Client: What surface does this minibinder cover?

Consultant: A patch on a DUF1738 domain-containing protein from Flavobacteriales, where helices, strands and loops present aromatic rings and a methionine among many lysines.

Client: Here is the target: MTTTTQTIHQAMQNCNSKEEKKQLLKSLSIQAKEAIELGTTEEATVNSVLISWLTNEEHQEFNGFWEWKKKGFKVKKGEQGFFVWSKKMKSKDKQSEDEDKEYTFYSLAYLFSNAQVEPITPKENA

And the 81-residue starting binder: MSLSLKEVFQAFEYIFDNKETLSLKEKKKVMRKIAKSKKISKSLRKLARKALKAKSKKDFDIFLDNAFDDFIYEYPEVASQ

Backbone model:
Amino acid sequence: MTTTTQTIHQAMQNCNSKEEKKQLLKSLSIQAKEAIELGTTEEATVNSVLISWLTNEEHQEFNGFWEWKKKGFKVKKGEQGFFVWSKKMKSKDKQSEDEDKEYTFYSLAYLFSNAQVEPITPKENA
Amino acid sequence: MSLSLKEVFQAFEYIFDNKETLSLKEKKKVMRKIAKSKKISKSLRKLARKALKAKSKKDFDIFLDNAFDDFIYEYPEVASQ
């Protein structure tokens, strides 16, 4: 069997829209929740399971764009990020006044691996 | 005049470079400029306006992260700068 990691990498690269990416994440999330419930993974959250499935010998560390910049790295030209669920976001329901007008939802968060970044070139000195 | 795409990236960069030291008010001042740019999509401007409604730095930062991710998805040439 192709390793699960290689299959997921290809599936993420083949998504061409935000909706396709969300559909892929929803499908993977069902599997991740099952793994957590069955105890077949030591990870406790869906995103940590997804990251563990994305991890292989080439791709071992995953950070957002700005976290890489803090570490002295920038994303290579043309690299397409991997994606997981964003942190929970809250939005106010403008109709229902009170009550609980607030609801929560998740969107995408992009991560780049160590194989997709390169050291930031120092600015030219004047 | 409204911010160009490069200026929108620079505005995000300013917020992210100073994420730990800027107050919520200061972050919102910059995000308001992003929200007014005519060079980004309407959905991005709407998301920036949602960040402006946040009541805490934690909530703002979550919308900030999502807005930037959508920005580089929609305008990927900026990510290679």

How are swaps in the binder judged?

Consultant: Each candidate is compared with the parent, the best design so far. All structures and binding outcomes are computed, not measured.

Client: Rate asparagine 66 to tyrosine with aspartate 69 to phenylalanine.

Consultant: Harmful, most likely. In the parent's fourth helix, Asn66 rests against target Met89, and Asp69 hydrogen-bonds to the backbone of target Tyr110. Phenylalanine's side chain cannot make that bond, but the candidate has no reliable placement, and either swap could be responsible.

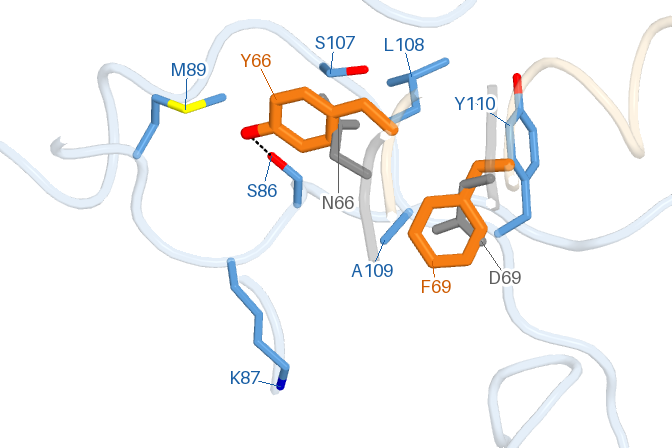
Asparagine 66 to tyrosine and aspartate 69 to phenylalanine near target Met89 and Tyr110, with old side chains gray, new ones orange and target residues blue. Throughout, dashed lines are the polar contacts of just the one model drawn; the description keeps to bonds found in a majority of the models.

Client: Does phenylalanine 9 to valine make the binder less effective?

Consultant: Yes, it is predicted to. Phe9, in the binder's first helix, lies against target Phe65 and Trp66. Valine may be too short to reach those rings, though the candidate's position is uncertain.

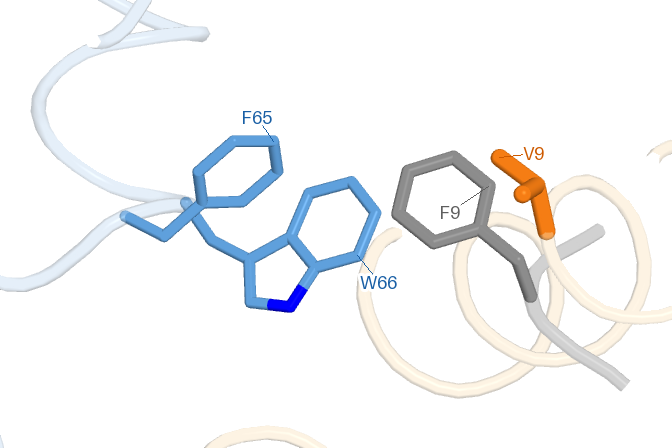
Phenylalanine 9 to valine beside target Phe65 and Trp66.

Client: Verdict on phenylalanine 63 to isoleucine with aspartate 69 to isoleucine?

Consultant: Very detrimental, as modelled. Binder Phe63 meets target Met89, a favorable pairing of ring and sulfur. The swaps remove both that ring and Asp69's hydrogen-bonding group, and no dependable complex emerges to show which matters more.

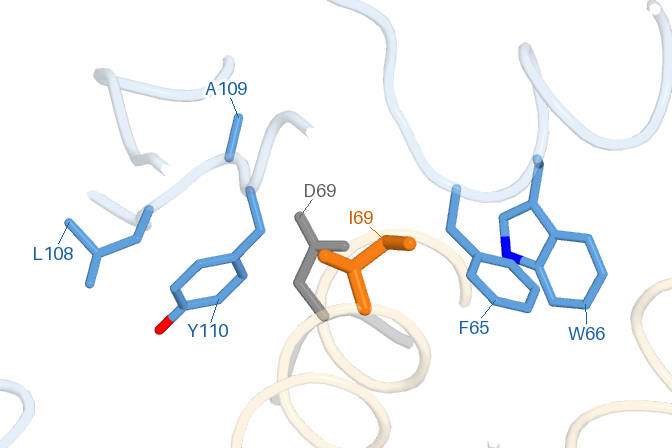
Aspartate 69 to isoleucine near target Leu108, Ala109 and Tyr110.

Client: What happens with aspartate 17 to tyrosine and isoleucine 62 to aspartate?

Consultant: Predicted binding deteriorates sharply. In the parent, Asp17 forms a salt bridge with target Lys69, while Ile62 nestles against target Lys87 and Met89. Losing the bridge or putting a charge beside methionine could hurt, but the new arrangement is unresolved.

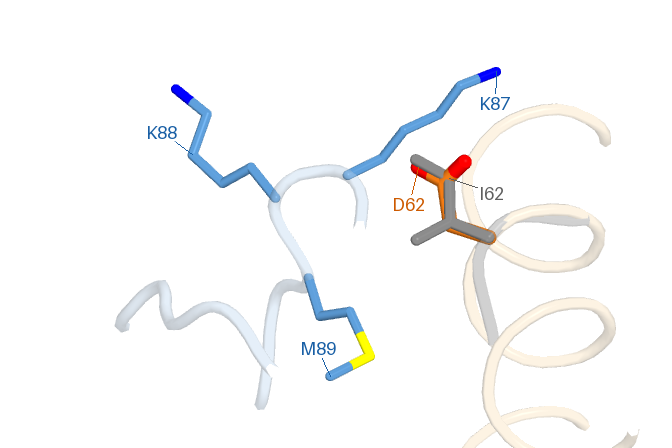
Isoleucine 62 to aspartate, overlaid on the parent's pose, near target Lys87 and Met89.

Client: Should I expect a boost from glutamate 13 to glutamine with aspartate 17 to proline?

Consultant: No, expect a steep decline. Both binder acids pair with target Lys69, and both charges disappear. Proline may also distort the first helix, although there is no trustworthy structure to check.

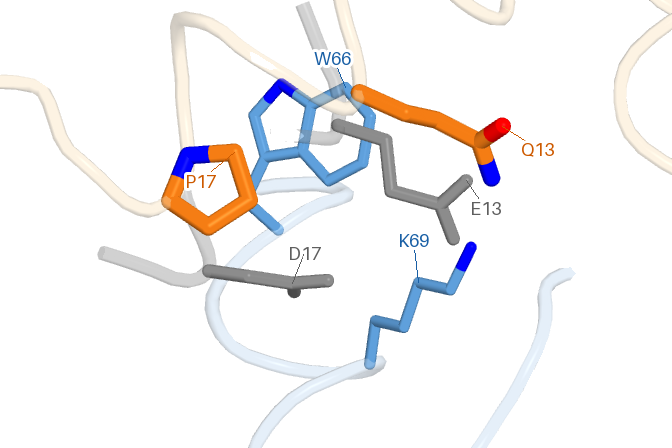
Glutamate 13 to glutamine and aspartate 17 to proline beside target Trp66 and Lys69.

Client: Predict the consequence of lysine 50 to methionine with tyrosine 73 to histidine.

Consultant: Stronger engagement is expected, and this becomes the parent. Binder Tyr73 hydrogen-bonds to the target backbone at Asn16 and Lys18; the smaller histidine instead bonds to target Lys21 and Tyr110 while lying against both. Binder Asp69 loses its backbone bond, and position 50 has no consistent contact before or after. That suggests histidine contributes, but this pair cannot establish it.

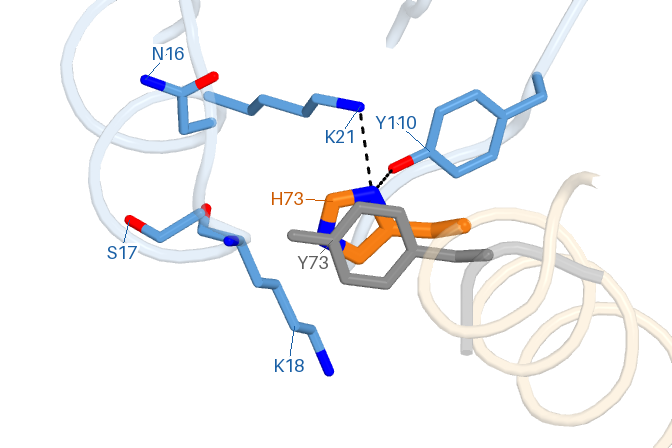
Tyrosine 73 to histidine among target Asn16, Lys18, Lys21 and Tyr110.

Client: How do you rate phenylalanine 16 to valine?

Consultant: Beneficial, most likely, and it carries forward. Both side chains touch target Trp66, but the smaller one may let the binder settle differently. Binder Asp17 now meets target Trp66, binder Phe63 reaches target Phe105, and binder Asn66 bonds to the backbone of target Leu108. In exchange, the binder gives up Asp17's salt bridge, Phe9's contact with target Trp66 and Asp69's packing against target Tyr110.

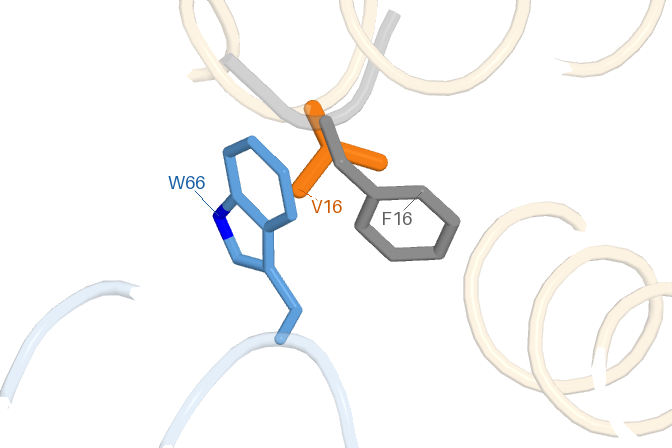
Phenylalanine 16 to valine beside target Trp66.

Client: Does glutamate 13 to arginine make it less effective?

Consultant: Yes, far less, by prediction. Arginine still touches target Trp66, but the salt bridge to target Lys69 gives way to two neighboring positive charges, which presumably repel. Binder Phe9 and Asp17 also lose their contacts with the target's rings.

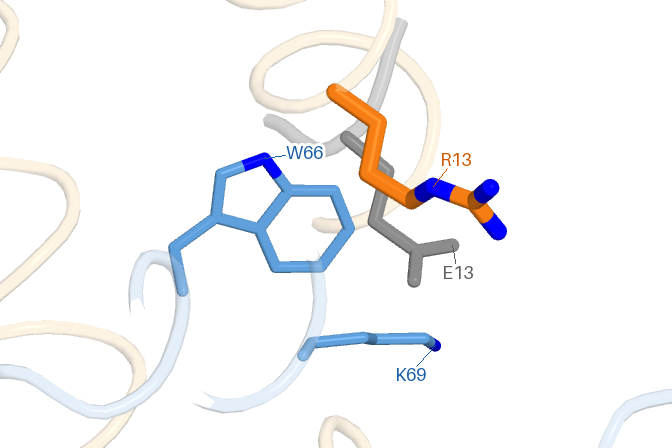
Glutamate 13 to arginine near target Trp66 and Lys69.

Client: Your verdict on asparagine 66 to aspartate?

Consultant: Highly detrimental to predicted binding. Binder Asn66 touches target Met89 and bonds to the backbone of target Leu108. Aspartate has a similar shape but no side-chain hydrogen to donate, a plausible cause, though the candidate cannot be placed with confidence.

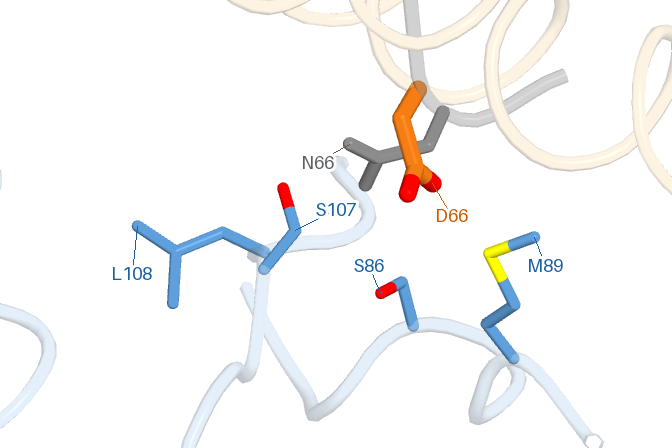
Asparagine 66 to aspartate near target Met89 and Leu108.

Client: What happens on returning histidine 73 to tyrosine?

Consultant: Modelled binding deteriorates greatly, so histidine itself matters in this parent. Tyrosine keeps both the hydrogen bond to target Lys21 and the contact with target Tyr110, leaving the drop unexplained.

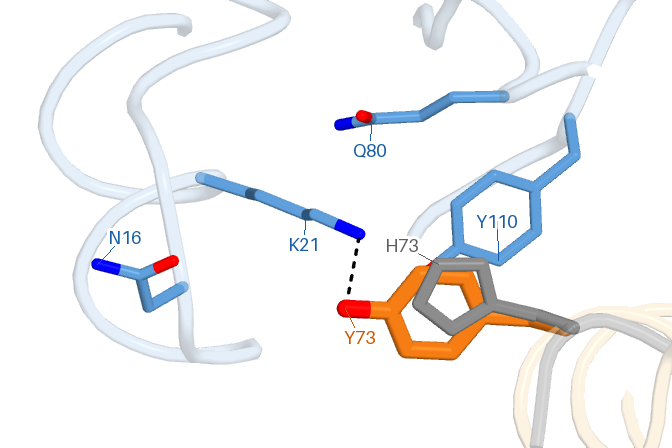
Histidine 73 to tyrosine beside target Lys21 and Tyr110.

Client: Should serine 43 to glutamine boost binding?

Consultant: No, expect about the same, so the parent stays. Ser43, in the binder's third helix, only grazes target Lys18, and glutamine finds no lasting partner.

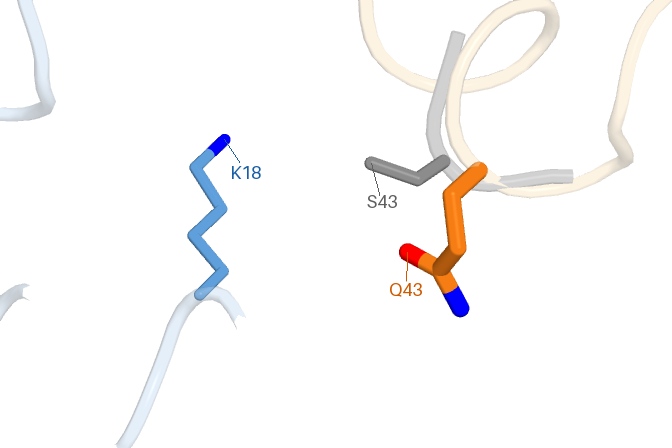
Serine 43 to glutamine near target Lys18.

Client: Predict the effect of histidine 73 to leucine.

Consultant: Much weaker engagement is expected, with no convincing bound arrangement. Leucine cannot reproduce histidine's hydrogen bond to target Lys21 or offer a ring to target Tyr110. Since tyrosine also fares badly, the site may prefer a compact polar ring.

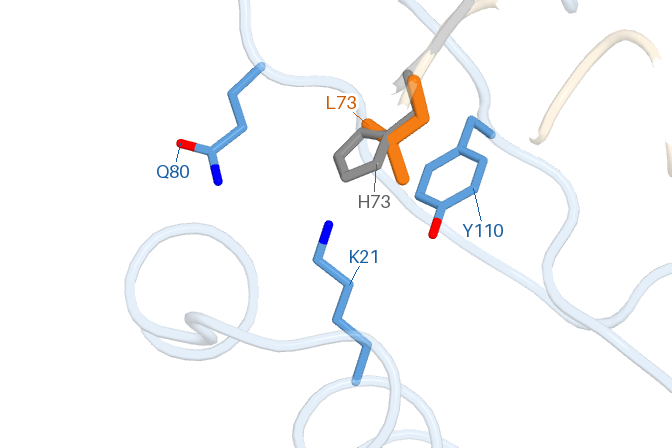
Histidine 73 to leucine near target Lys21, Gln80 and Tyr110.

Client: Rate lysine 55 to isoleucine with isoleucine 72 to leucine.

Consultant: Very harmful, most likely. In a binder loop, Ile55 replaces a like-charge encounter with packing against target Lys92, while binder Leu72 keeps the contact with target Phe65. Both look harmless locally, but binder Phe9 loses its hold on Phe65. That may contribute, though neither swap can be singled out.

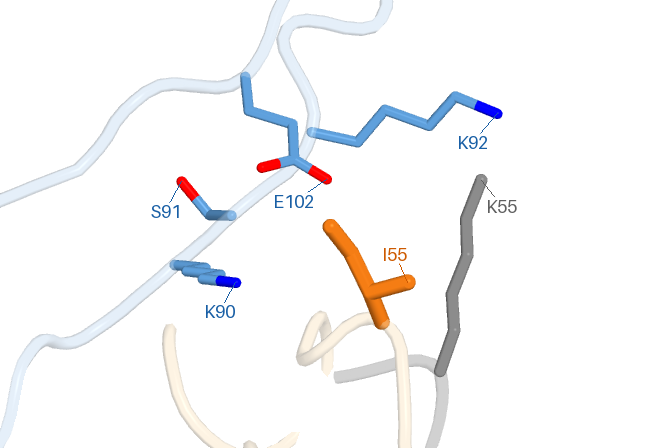
Lysine 55 to isoleucine near target Lys92 and Glu102, with the parent overlaid on the new pose.

Client: Is the binder less effective with glutamate 13 to tryptophan and phenylalanine 68 to leucine?

Consultant: Yes, the predicted loss is large. The parent's Glu13 and Phe68 both press against target Trp66. The swaps remove the acid that pairs with target Lys69 and the ring at binder position 68. Either could matter, and the new contacts are uncertain.

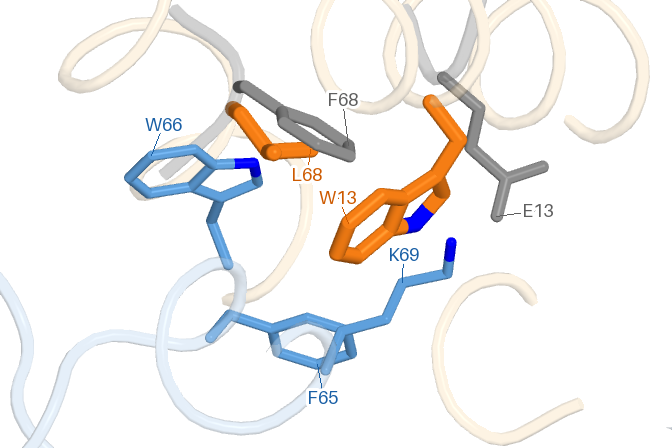
Glutamate 13 to tryptophan and phenylalanine 68 to leucine near target Phe65, Trp66 and Lys69.

Client: Verdict on aspartate 17 to glutamine with lysine 53 to arginine?

Consultant: Beneficial, as computed, and both are kept. Binder Asp17 already lacks its salt bridge, so its charge may be dispensable, and neutral glutamine still leans on target Trp66. Binder Arg53 just brushes target Ser91, whereas lysine has no regular partner. These small differences don't reveal which swap helps.

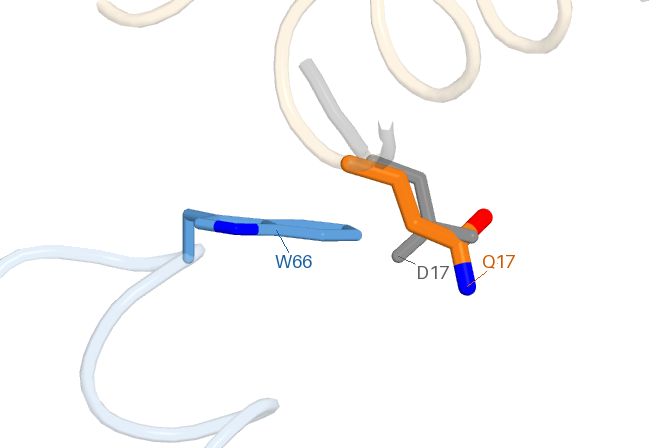
Aspartate 17 to glutamine beside target Trp66.

Client: What happens with valine 16 to tyrosine?

Consultant: Predicted binding falls steeply. Tyrosine still touches target Trp66, but binder Gln17 no longer does, and new contacts with target Tyr110, Phe112 and Lys77 do not compensate. Valine outperforms both phenylalanine and tyrosine here, suggesting that a bulky ring hinders the fit.

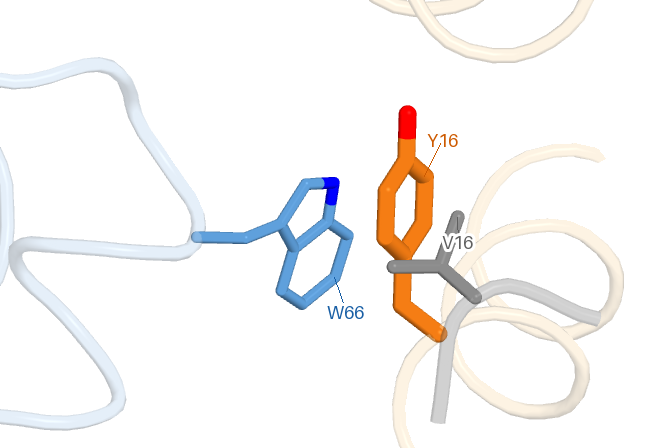
Valine 16 to tyrosine beside target Trp66.

Client: Which design comes out best overall?

Consultant: The one carrying Val16, Gln17, Met50, Arg53 and His73. It is predicted to bind far better than the start, with a confidently modelled interface in which Met50 touches target Phe105 and Asp69 again bonds to the backbone of target Tyr110.

Its sequence is: MSLSLKEVFQAFEYIVQNKETLSLKEKKKVMRKIAKSKKISKSLRKLARMALRAKSKKDFDIFLDNAFDDFIHEYPEVASQ

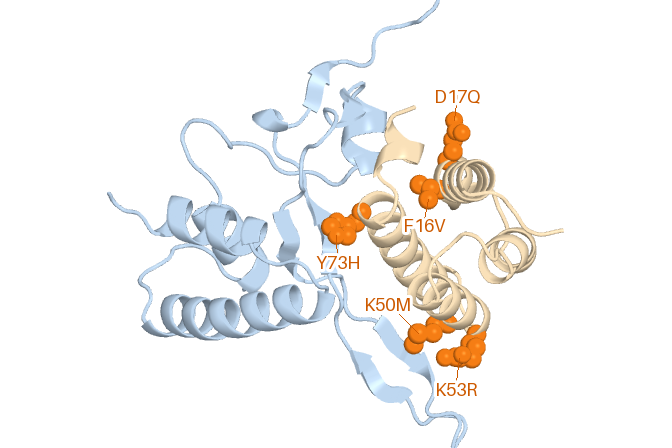
The whole final complex, with the target pale blue, the binder pale orange and side chains that differ from the start as orange spheres.

Client: So what does this target want from a binder?

Consultant: The predictions favor covering two hydrophobic patches. Target Phe65 and Trp66 take the binder's aromatic Phe9 and Phe68, aliphatic Ile72, small Val16 and neutral Gln17. The patch around target Met89 and Phe105 takes binder Ile62, Phe63 and Met50, although none of those three is tested alone.

They also favor specific polar partners on the binder: an acid at 13 for target Lys69, an amide at 66 for the backbone of target Leu108, and histidine at 73 for target Lys21 and Tyr110. Binder Asp69 adds its backbone bond, and Asp70 a salt bridge to target Lys18. On this evidence, avoid shrinking binder position 9, or placing a positive charge at 13, a large ring at 16, an acid at 66, or tyrosine or leucine at 73.